# Swapping side chains on a nanobody against a STAS/SEC14 domain protein

The target is a STAS/SEC14 domain-containing protein from Leeuwenhoekiella.

Target sequence: MNPLKTIKLDFCVLNFYDTFVISEVNEGVNVSKEHIAKAHQTIVDFFGSNTYYGYISLRINDYNVDPTDYLSCPFYDHITGMAIVSDKAIKRETANFERAFFKKSLEVFYTVEEAVNWITTLPTENLNKKADL

Starting nanobody, numbered sequentially along the chain: QVQLQESGGGLVQAGGSLRLSCAASGSISSFDFMGWYRQAPGKEREFVATITTDGLTYYADSVKGRFTISRDNAKNTVYLQMNSLKPEDTAVYYCAVIKLDYSSPNGADRYWGQGTQVTVSS

The two are predicted to dock like this:
């Protein structure tokens, strides 16, 4: 599967598809509010400020993130759901913390293919049409 | 008004252990998260660990398996047990309490302690 666009930031890689984005944070990054804001703005520039999209977090690298920074970020208001992908059981188990506080659909997968199949089933049509009004 | 009092910092040799404590007091009766952050000289403050009132925990990957966060809800106190300490763990450690509030400009109200120094010598 080929993305429509790939944007490499100094802390992550963003692969864009028609209705979702795959995010992979680089090894060893201490993710800050500024990193989250830059990733968010980059995604908004691609999809448009009134567009909803799916978010796939590909967690193959170790990195530090404050979950309260992204759980409190308005970034969550624009996603239809979040898929977390890891082949490591411990990373999938820590997603339970995020599930407890995430207001939209959140699911955990072994593979990117499984995550893509799920994320594309989420309803985006009505939300995006209302954003045009 | 919320006040945070940290204790337990100090100097320790690499491989050693320390236990930090932070007691929260004041007008806010509950928090969604209590947690620990650290700031090394010349670096940005970084996340270490957080815990919910129900006991769910989340750790930075750099400390997972070495640090353990816990809380005593009756005392509004959070603890950080730090084992297998490394020189790169040297920092000022800050306690924080966080109440999610999506009506606030930042999506949360955050309250910070004054910090306690942890120094790990090699």
């Amino acid at each position: 599967m080929n993305p429509l666009k790939t944007i490499k930031l100094d802390f992550c890689v963003l692969n864009f598809y028609d209705t979702f984005v795959i995010s992979e944070v680089n090894e060893g990054v201490n993710v800050s509010k500024e990193h989250i804001a830059k990733a968010h703005q980059t995604i908004v520039d691609f999809f448009g400020s009134n567009t909803y999209y799916g978010y796939i977090s590909l967690r193959i690298n170790d990195y530090n993130v404050d979950p309260t920074d992204y759980l409190s970020c308005p970034f969550y208001d624009h996603i239809t759901g979040m898929a977390i992908v890891s082949d490591k059981a411990i990373k999938r188990e820590t997603a339970n913390f995020e599930r407890a506080f995430f207001k939209k659909s959140l699911e955990v997968f072994y593979t990117v293919e499984e995550a893509v199949n799920w994320i594309t089933t989420l309803p985006t049509e009505n939300l995006n049409k209302k954003a045009d009004l | 008004q919320v006040q945070l009092q940290e204790s337990g910092g100090g100097l320790v040799q690499a491989g050693g252990s320390l236990r930090l404590s932070c007691a929260a007091s004041g007008s806010i009766s509950s928090f969604d998260f209590m947690g620990w952050y650290r700031q090394a000289p010349g670096k940005e403050r970084e996340f270490v660990a957080t815990i919910t009132t129900d006991g769910l925990t989340y750790y930075a990957d750099s400390v997972k398996g070495r640090f353990t966060i816990s809380r005593d809800n009756a005392k509004n106190t959070v603890y950080l047990q730090m084992n297998s300490l490394k020189p790169e763990d040297t920092a000022v450690y800050y306690c924080a309490v966080i109440k999610l509030d999506y009506s606030s400009p930042n999506g949360a109200d955050r309250y910070w302690g004054q910090g306690t120094q942890v120094t790990v010598s090699s």

Every structure and change in binding described here is predicted rather than measured.

## Phe33→Thr/Tyr102→Ile

Problem: Following Phe33→Thr/Tyr102→Ile, how does predicted binding compare with the starting design, our first incumbent?

Solution: It is far worse. The binder's Phe33, in CDR1, packs against target Thr68, Phe97 and Phe101, while its Tyr102, in CDR3, touches target Ser72 and hydrogen-bonds to the Leu71 backbone. With both rings gone, no reliable bound structure emerges, and neither swap can be singled out.

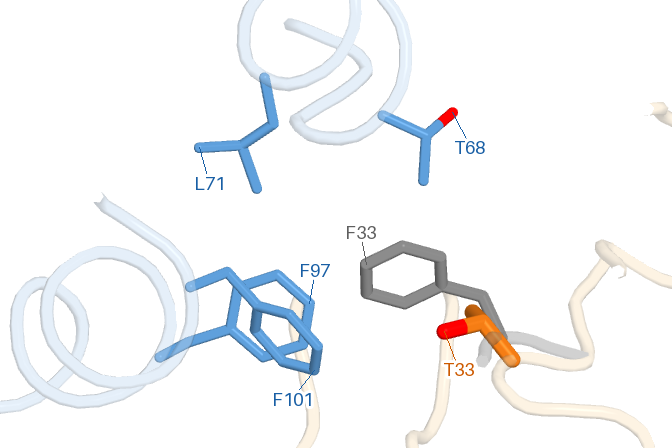
Phe33→Thr overlaid on the incumbent's pose near Thr68, Phe97 and Phe101, with the old side chain gray, the new one orange and target residues blue. Dashes in these pictures mark polar contacts in a single prediction; only those that persist from model to model count as bonds in the text.

## Leu56→Ile/Tyr102→Asn

Problem: Is the Leu56→Ile/Tyr102→Asn variant predicted to bind worse than the incumbent?

Solution: No, it is about equivalent, and the incumbent stays. In CDR2, Ile56 rests on target Phe97 just as leucine does. Asn102 gives up the tyrosine's contacts and only grazes target Lys103, so that ring seems dispensable in this setting.

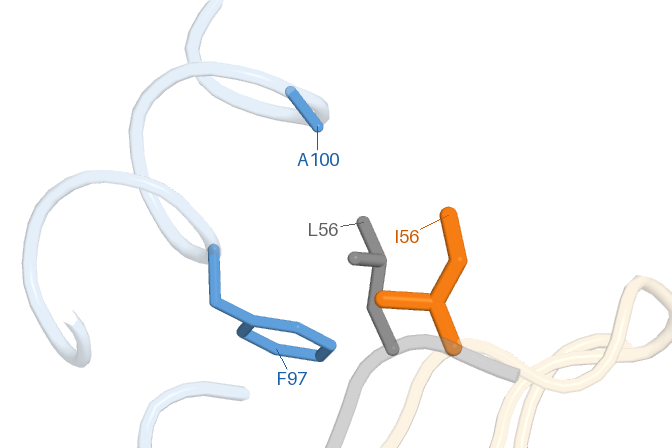
Leu56→Ile beside target Phe97 and Ala100.

## Phe33→Thr/Arg110→Leu

Problem: Does Phe33→Thr/Arg110→Leu help or harm predicted binding?

Solution: It harms it greatly. The binder's Arg110, in CDR3, forms a salt bridge with target Asp69 and hydrogen-bonds to Ser72 and the Thr68 backbone. Leucine's side chain can do none of this. However, the Phe33 ring goes too, and with no credible complex to inspect, the blame cannot be divided.

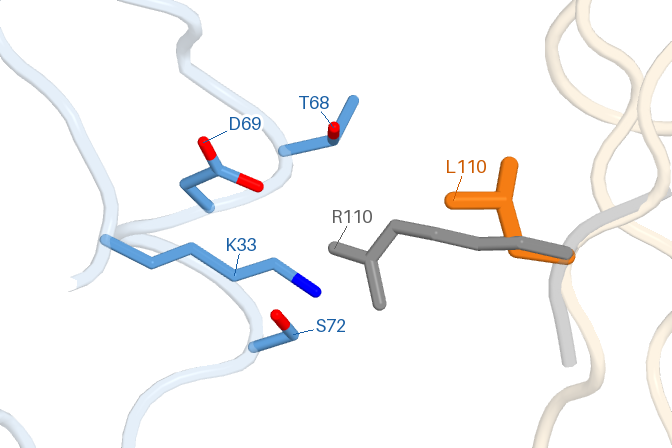
Arg110→Leu overlaid on the incumbent's pose near target Lys33, Thr68, Asp69 and Ser72.

## Tyr58→Phe

Problem: Is predicted binding enhanced by Tyr58→Phe?

Solution: Yes, and this variant becomes the incumbent. Tyr58, in CDR2, packs on target Pro67 and Phe97; phenylalanine keeps both and adds Val65 and Glu98. Shedding the hydroxyl probably lets the ring settle into a largely nonpolar patch. Elsewhere, the binder's Asn106 gains a backbone hydrogen bond with target Lys33.

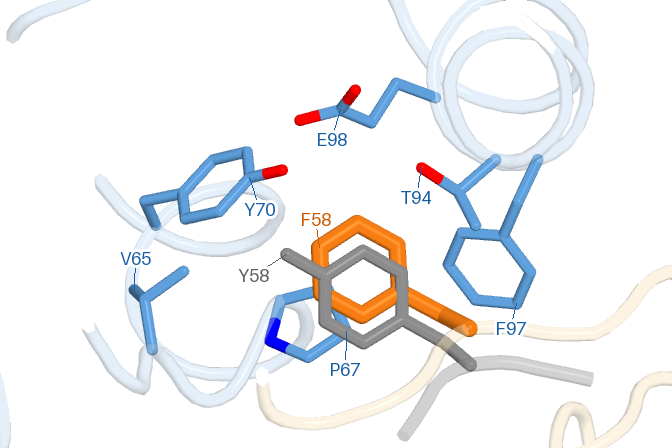
Tyr58→Phe among target Val65, Pro67, Phe97 and Glu98.

## Leu56→Tyr

Problem: After Leu56→Tyr, how does the binder compare with the incumbent?

Solution: It is predicted to bind worse and is set aside. Tyrosine keeps target Phe97 and reaches Asn96, and the binder's Tyr37 gains a hydrogen bond to target Thr68. But framework residues Phe47, Ala60 and Asp61 lose their packing on target Val65, Asn64 and Asp62, respectively. The larger ring may shift the whole binder.

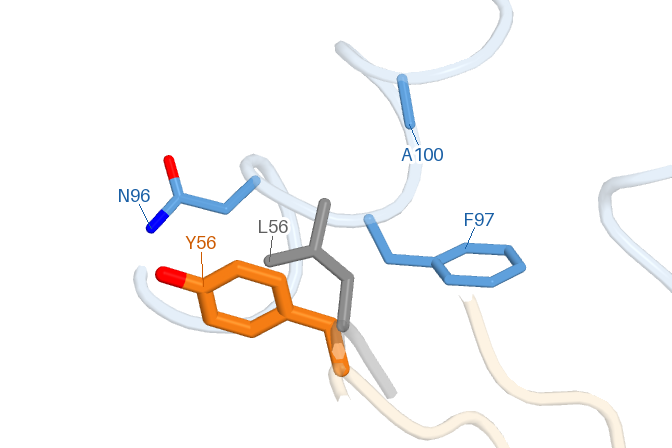
Leu56→Tyr beside target Asn96, Phe97 and Ala100.

## Phe33→Tyr/Tyr102→Val

Problem: Is Phe33→Tyr/Tyr102→Val expected to bind worse than the incumbent?

Solution: Yes, much worse, with no dependable binding geometry. The binder's position 33 brings a hydroxyl toward target Thr68, Phe97 and Phe101, while valine replaces the ring lying on target Ser72. Burying a hydroxyl could be costly, but neither swap is tested alone.

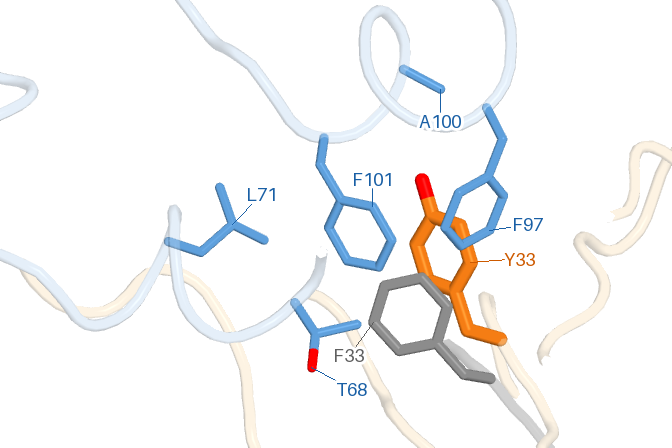
Phe33→Tyr near target Thr68, Phe97 and Phe101.

## Gly107→Ser/Arg110→Leu

Problem: Plainly, does Gly107→Ser/Arg110→Leu help or harm modelled binding?

Solution: It does serious harm, leaving the binder's placement uncertain. Gly107 only brushes target Ser72, whereas Arg110 holds target Asp69 by a salt bridge and Thr68 by a hydrogen bond. The lost charge is the likelier culprit, though replacing a flexible glycine could also strain CDR3.

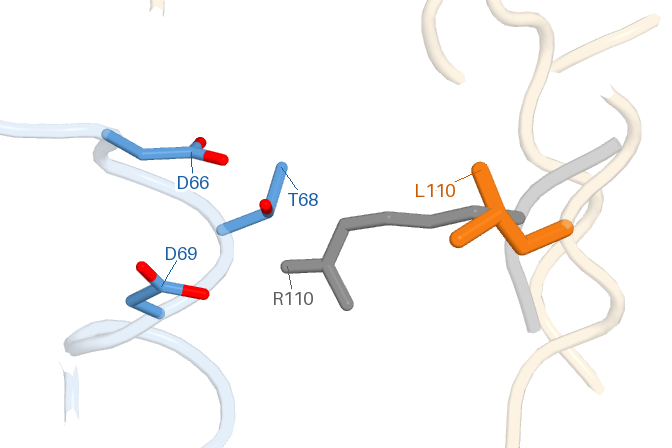
Arg110→Leu overlaid on the incumbent's pose near target Asp66, Thr68 and Asp69.

## Ala108→Thr/Arg110→Lys

Problem: Does Ala108→Thr/Arg110→Lys enhance predicted binding?

Solution: Yes, and both swaps enter the incumbent. Ala108 has no stable contact, but threonine packs on target Thr68 and hydrogen-bonds to its backbone. Lys110 keeps arginine's links to target Thr68 and Asp69 and adds a salt bridge to Asp66, despite the like charge of target Lys33 nearby.

Elsewhere in CDR3, Leu100 now packs on target Phe101 and Tyr102 bonds to that residue's backbone, while Asn106 loses its hydrogen bond. The credit belongs to the pair.

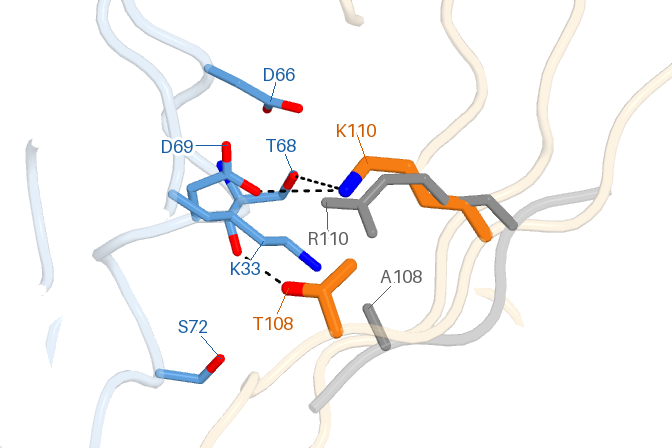
Ala108→Thr/Arg110→Lys near target Lys33, Asp66, Thr68 and Asp69.

## Leu56→Ile/Lys110→Leu

Problem: Following Leu56→Ile/Lys110→Leu, how does computed binding compare with the incumbent's?

Solution: It is far worse, and no convincing complex forms. Leu56 lies against target Asn96 and Phe97, and isoleucine was tolerated there earlier. Suspicion therefore falls on the binder's position 110, where leucine cannot pair with target Asp66 or Asp69.

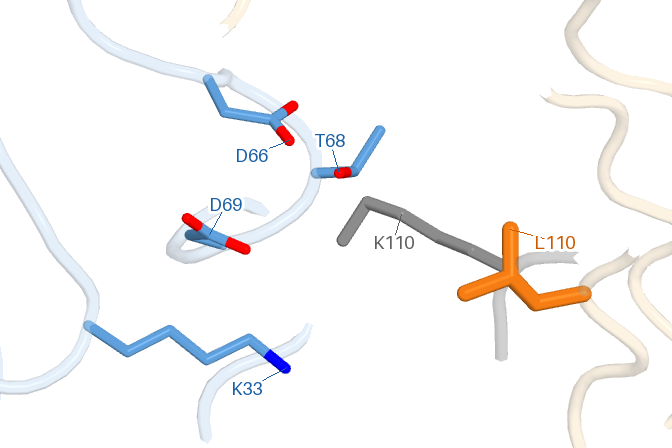
Lys110→Leu overlaid on the incumbent's pose near target Asp66, Thr68 and Asp69.

## Ser104→Thr/Asn106→Ser

Problem: Is the Ser104→Thr/Asn106→Ser variant worse in predicted binding?

Solution: No, it is comparable, and the incumbent stands. These CDR3 residues sit at the rim of the interface. Position 104 skims target Ser72 and Pro74 before and after, while 106 trades a faint touch on target Lys33 for one on Ser72.

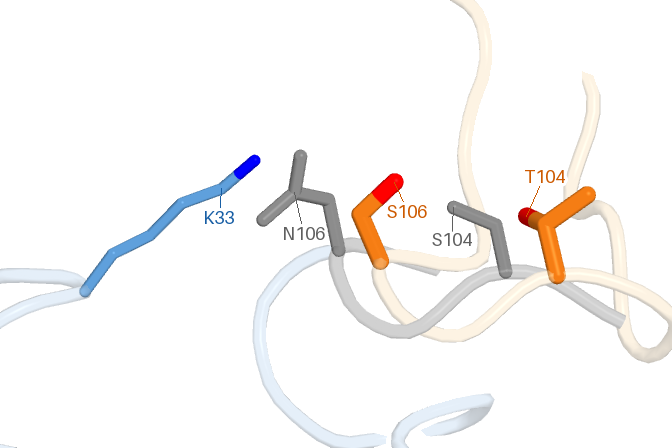
Ser104→Thr/Asn106→Ser with target Lys33.

## Phe33→Ala

Problem: Does Phe33→Ala help or harm expected binding?

Solution: It harms it, and is not kept. Alanine holds none of the ring's contacts with target Thr68, Phe97 and Phe101. The binder's Thr108 also stops packing on target Thr68, and its Lys110 loses a hydrogen bond there. With its neighbors unchanged, the smaller residue seems to loosen this region.

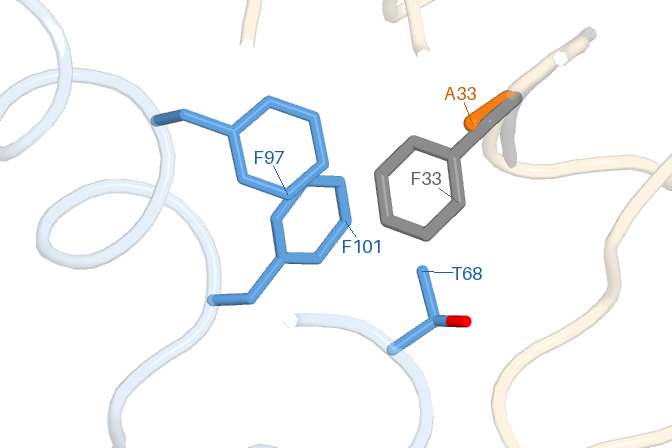
Phe33→Ala facing target Thr68, Phe97 and Phe101.

## Ser104→Thr

Problem: Is modelled binding enhanced by Ser104→Thr alone?

Solution: No, it is sharply diminished, with no trustworthy docking arrangement. The binder's Ser104 hardly meets target Ser72 and Pro74, and the same swap was tolerated alongside Asn106→Ser. The contacts do not explain this result.

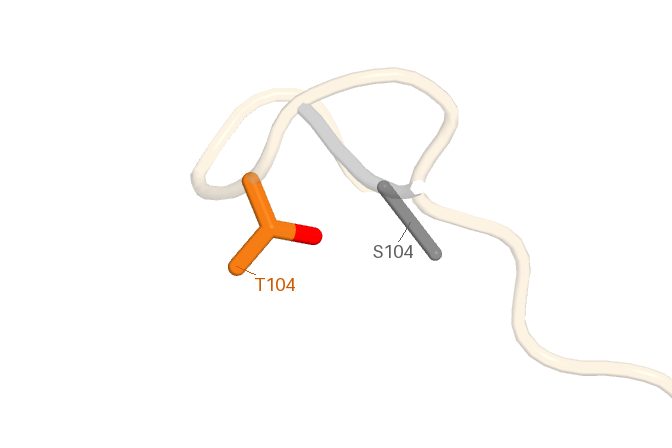
Ser104→Thr overlaid on the incumbent's pose, with no target residue close enough to draw.

## Phe33→Ala/Thr52→Ser

Problem: With Phe33→Ala/Thr52→Ser, how does the binder compare with the incumbent?

Solution: It is predicted to bind better, and takes over as incumbent. Ala33 only grazes target Phe97, while Ser52, in CDR2, keeps threonine's packing on target Phe97 and Phe101. The binder's Thr50 gains contact with target Pro67, though its Lys110 loses the bond to target Thr68.

Because Phe33→Ala alone was worse, Thr52→Ser makes the difference in this background. Perhaps trimming both side chains lets the target's rings sit more snugly. Ser52 is not tested with Phe33 in place.

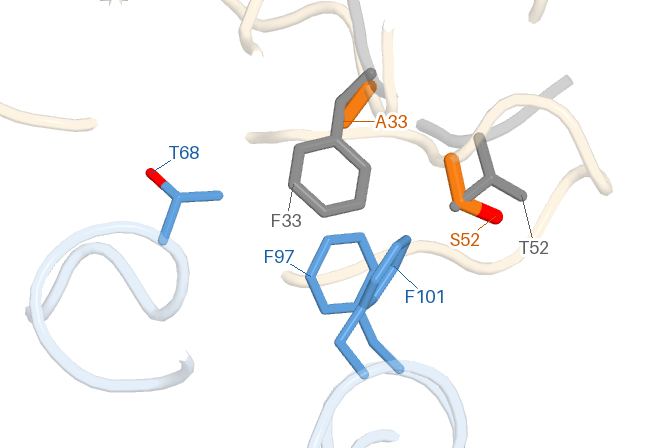
Phe33→Ala/Thr52→Ser near target Thr68, Phe97 and Phe101.

## Asp32→Met/Tyr102→Trp

Problem: Is Asp32→Met/Tyr102→Trp predicted to bind worse than the incumbent?

Solution: Yes, by a wide margin, and its bound position is unresolved. Asp32, in CDR1, packs on target Phe101. The binder's Tyr102 bonds to that residue's backbone and lies against target Ser72 and Lys103. Both replacements are larger and may crowd this edge, but their effects cannot be separated.

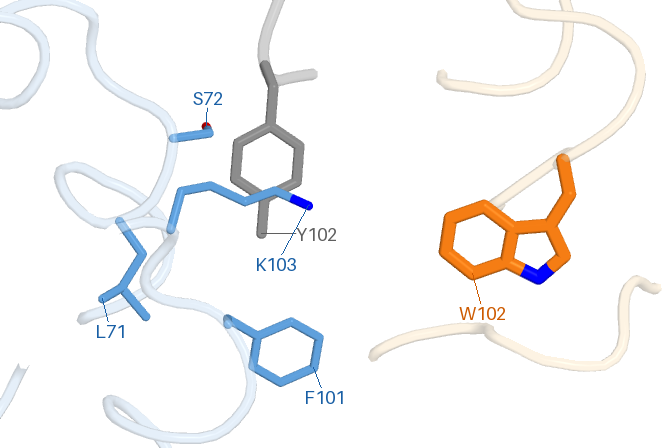
Tyr102→Trp overlaid on the incumbent's pose near target Ser72, Phe101 and Lys103.

## Phe58→Val

Problem: Is Phe58→Val a help or a harm to predicted binding?

Solution: A harm, so phenylalanine stays. Valine still touches target Pro67, Thr94 and Phe97 but no longer reaches Val65 or Glu98. New backbone hydrogen bonds appear elsewhere, while the binder's Glu46, Thr50 and Ala60 lose contacts with target Asn30, Pro67 and Asn64. Valine is nonpolar but apparently too small for this patch.

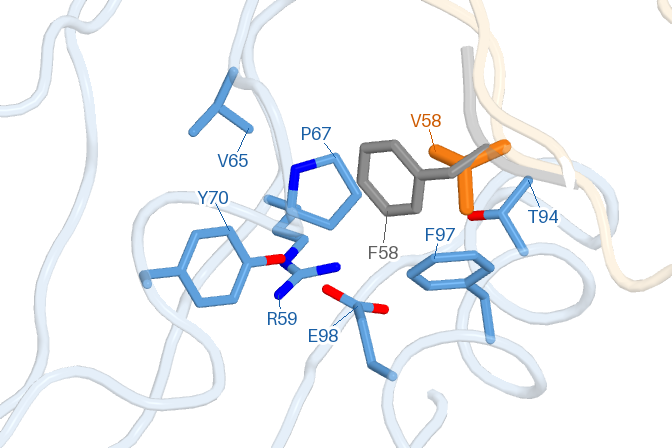
Phe58→Val among target Val65, Pro67, Thr94, Phe97 and Glu98.

## Ser52→Lys/Thr57→Val

Problem: Does Ser52→Lys/Thr57→Val enhance computed binding?

Solution: No, it falls steeply. Lys52 keeps target Phe97 and Phe101 and adds Ala100, but puts a charge on a nonpolar surface with no salt bridge. Val57, like threonine, makes only glancing contact near target Thr94. The binder's Glu46, Thr50 and Ala60 again lose contacts. Lysine is the likelier cause, though it is not isolated.

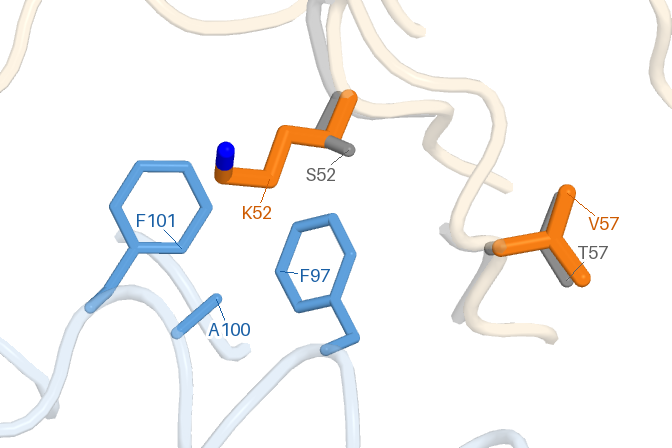
Ser52→Lys/Thr57→Val near target Phe97, Ala100 and Phe101.

## Tyr102→Phe/Pro105→Ala

Problem: Following Tyr102→Phe/Pro105→Ala, how does predicted binding compare with the incumbent's?

Solution: It is worse, so neither swap is kept. Phe102 still packs on target Ser72 and Lys103 but, lacking a hydroxyl, loses the bond to the target's Phe101 backbone. Ala105 skims target Pro74 as proline does. The missing bond may matter, and so may a floppier CDR3.

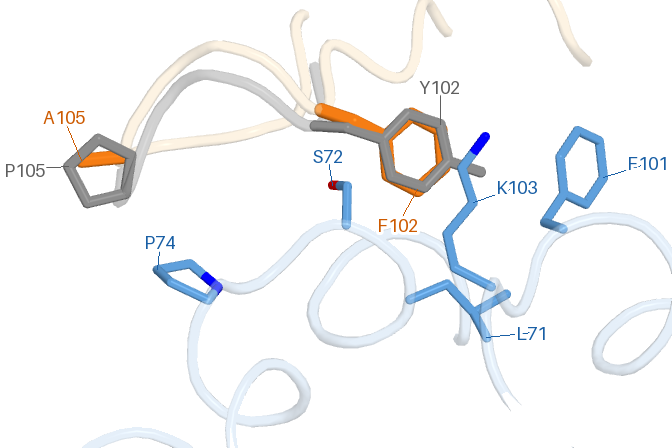
Tyr102→Phe/Pro105→Ala near target Ser72, Pro74, Phe101 and Lys103.

## Tyr102→Arg

Problem: Is the Tyr102→Arg variant expected to bind worse?

Solution: Yes, and the incumbent holds. Arginine keeps target Ser72 and gains a salt bridge with Asp77, but gives up Lys103 and the Phe101 backbone bond. The binder's Thr108 also loses its bond to the target's Thr68 backbone. The new charge pair apparently does not repay those losses.

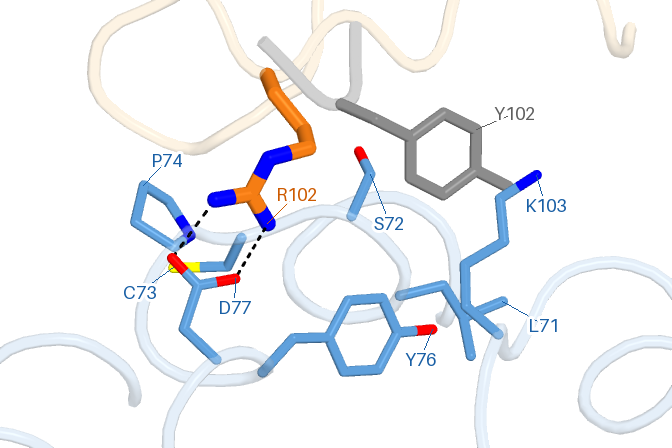
Tyr102→Arg near target Ser72, Asp77 and Lys103.

## The best design and what the target wants

The best design carries Phe33→Ala/Thr52→Ser/Tyr58→Phe/Ala108→Thr/Arg110→Lys. It is predicted to bind far better than the start, with a confidently modelled interface.

Final sequence: QVQLQESGGGLVQAGGSLRLSCAASGSISSFDAMGWYRQAPGKEREFVATISTDGLTFYADSVKGRFTISRDNAKNTVYLQMNSLKPEDTAVYYCAVIKLDYSSPNGTDKYWGQGTQVTVSS

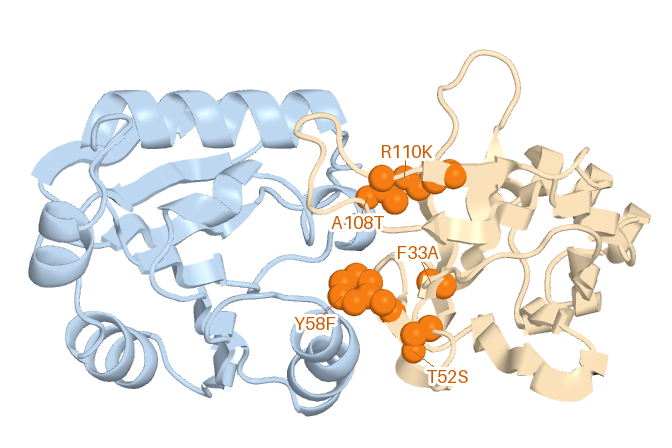
The final complex, with the target pale blue, the binder pale orange and the changed side chains as orange spheres.

The predictions favor close nonpolar packing around target Val65, Pro67, Phe97 and Phe101. On the binder, that means phenylalanine at 58, an aliphatic residue at 56, and small residues at 33 and 52 together. They disfavor valine at 58, tyrosine at 56, Ala33 paired with Thr52, and probably lysine at 52.

Around target Asp66, Thr68 and Asp69, they favor a positive charge at binder position 110, best seen as lysine paired with the hydrogen-bonding Thr108. Every variant with leucine at 110 fares far worse, though each carries a second swap. Once CDR3 reaches the target's Phe101 backbone, tyrosine is preferred at binder position 102. Ser104 is safest left alone.

The binder's framework also carries the modelled interface: Tyr37 and Phe47 meet the target's Val65–Pro67 stretch, and Asp61 pairs with target Lys91. These positions are untested, but several variants with weaker predicted binding lose framework contacts, so a swap is best judged across the whole interface.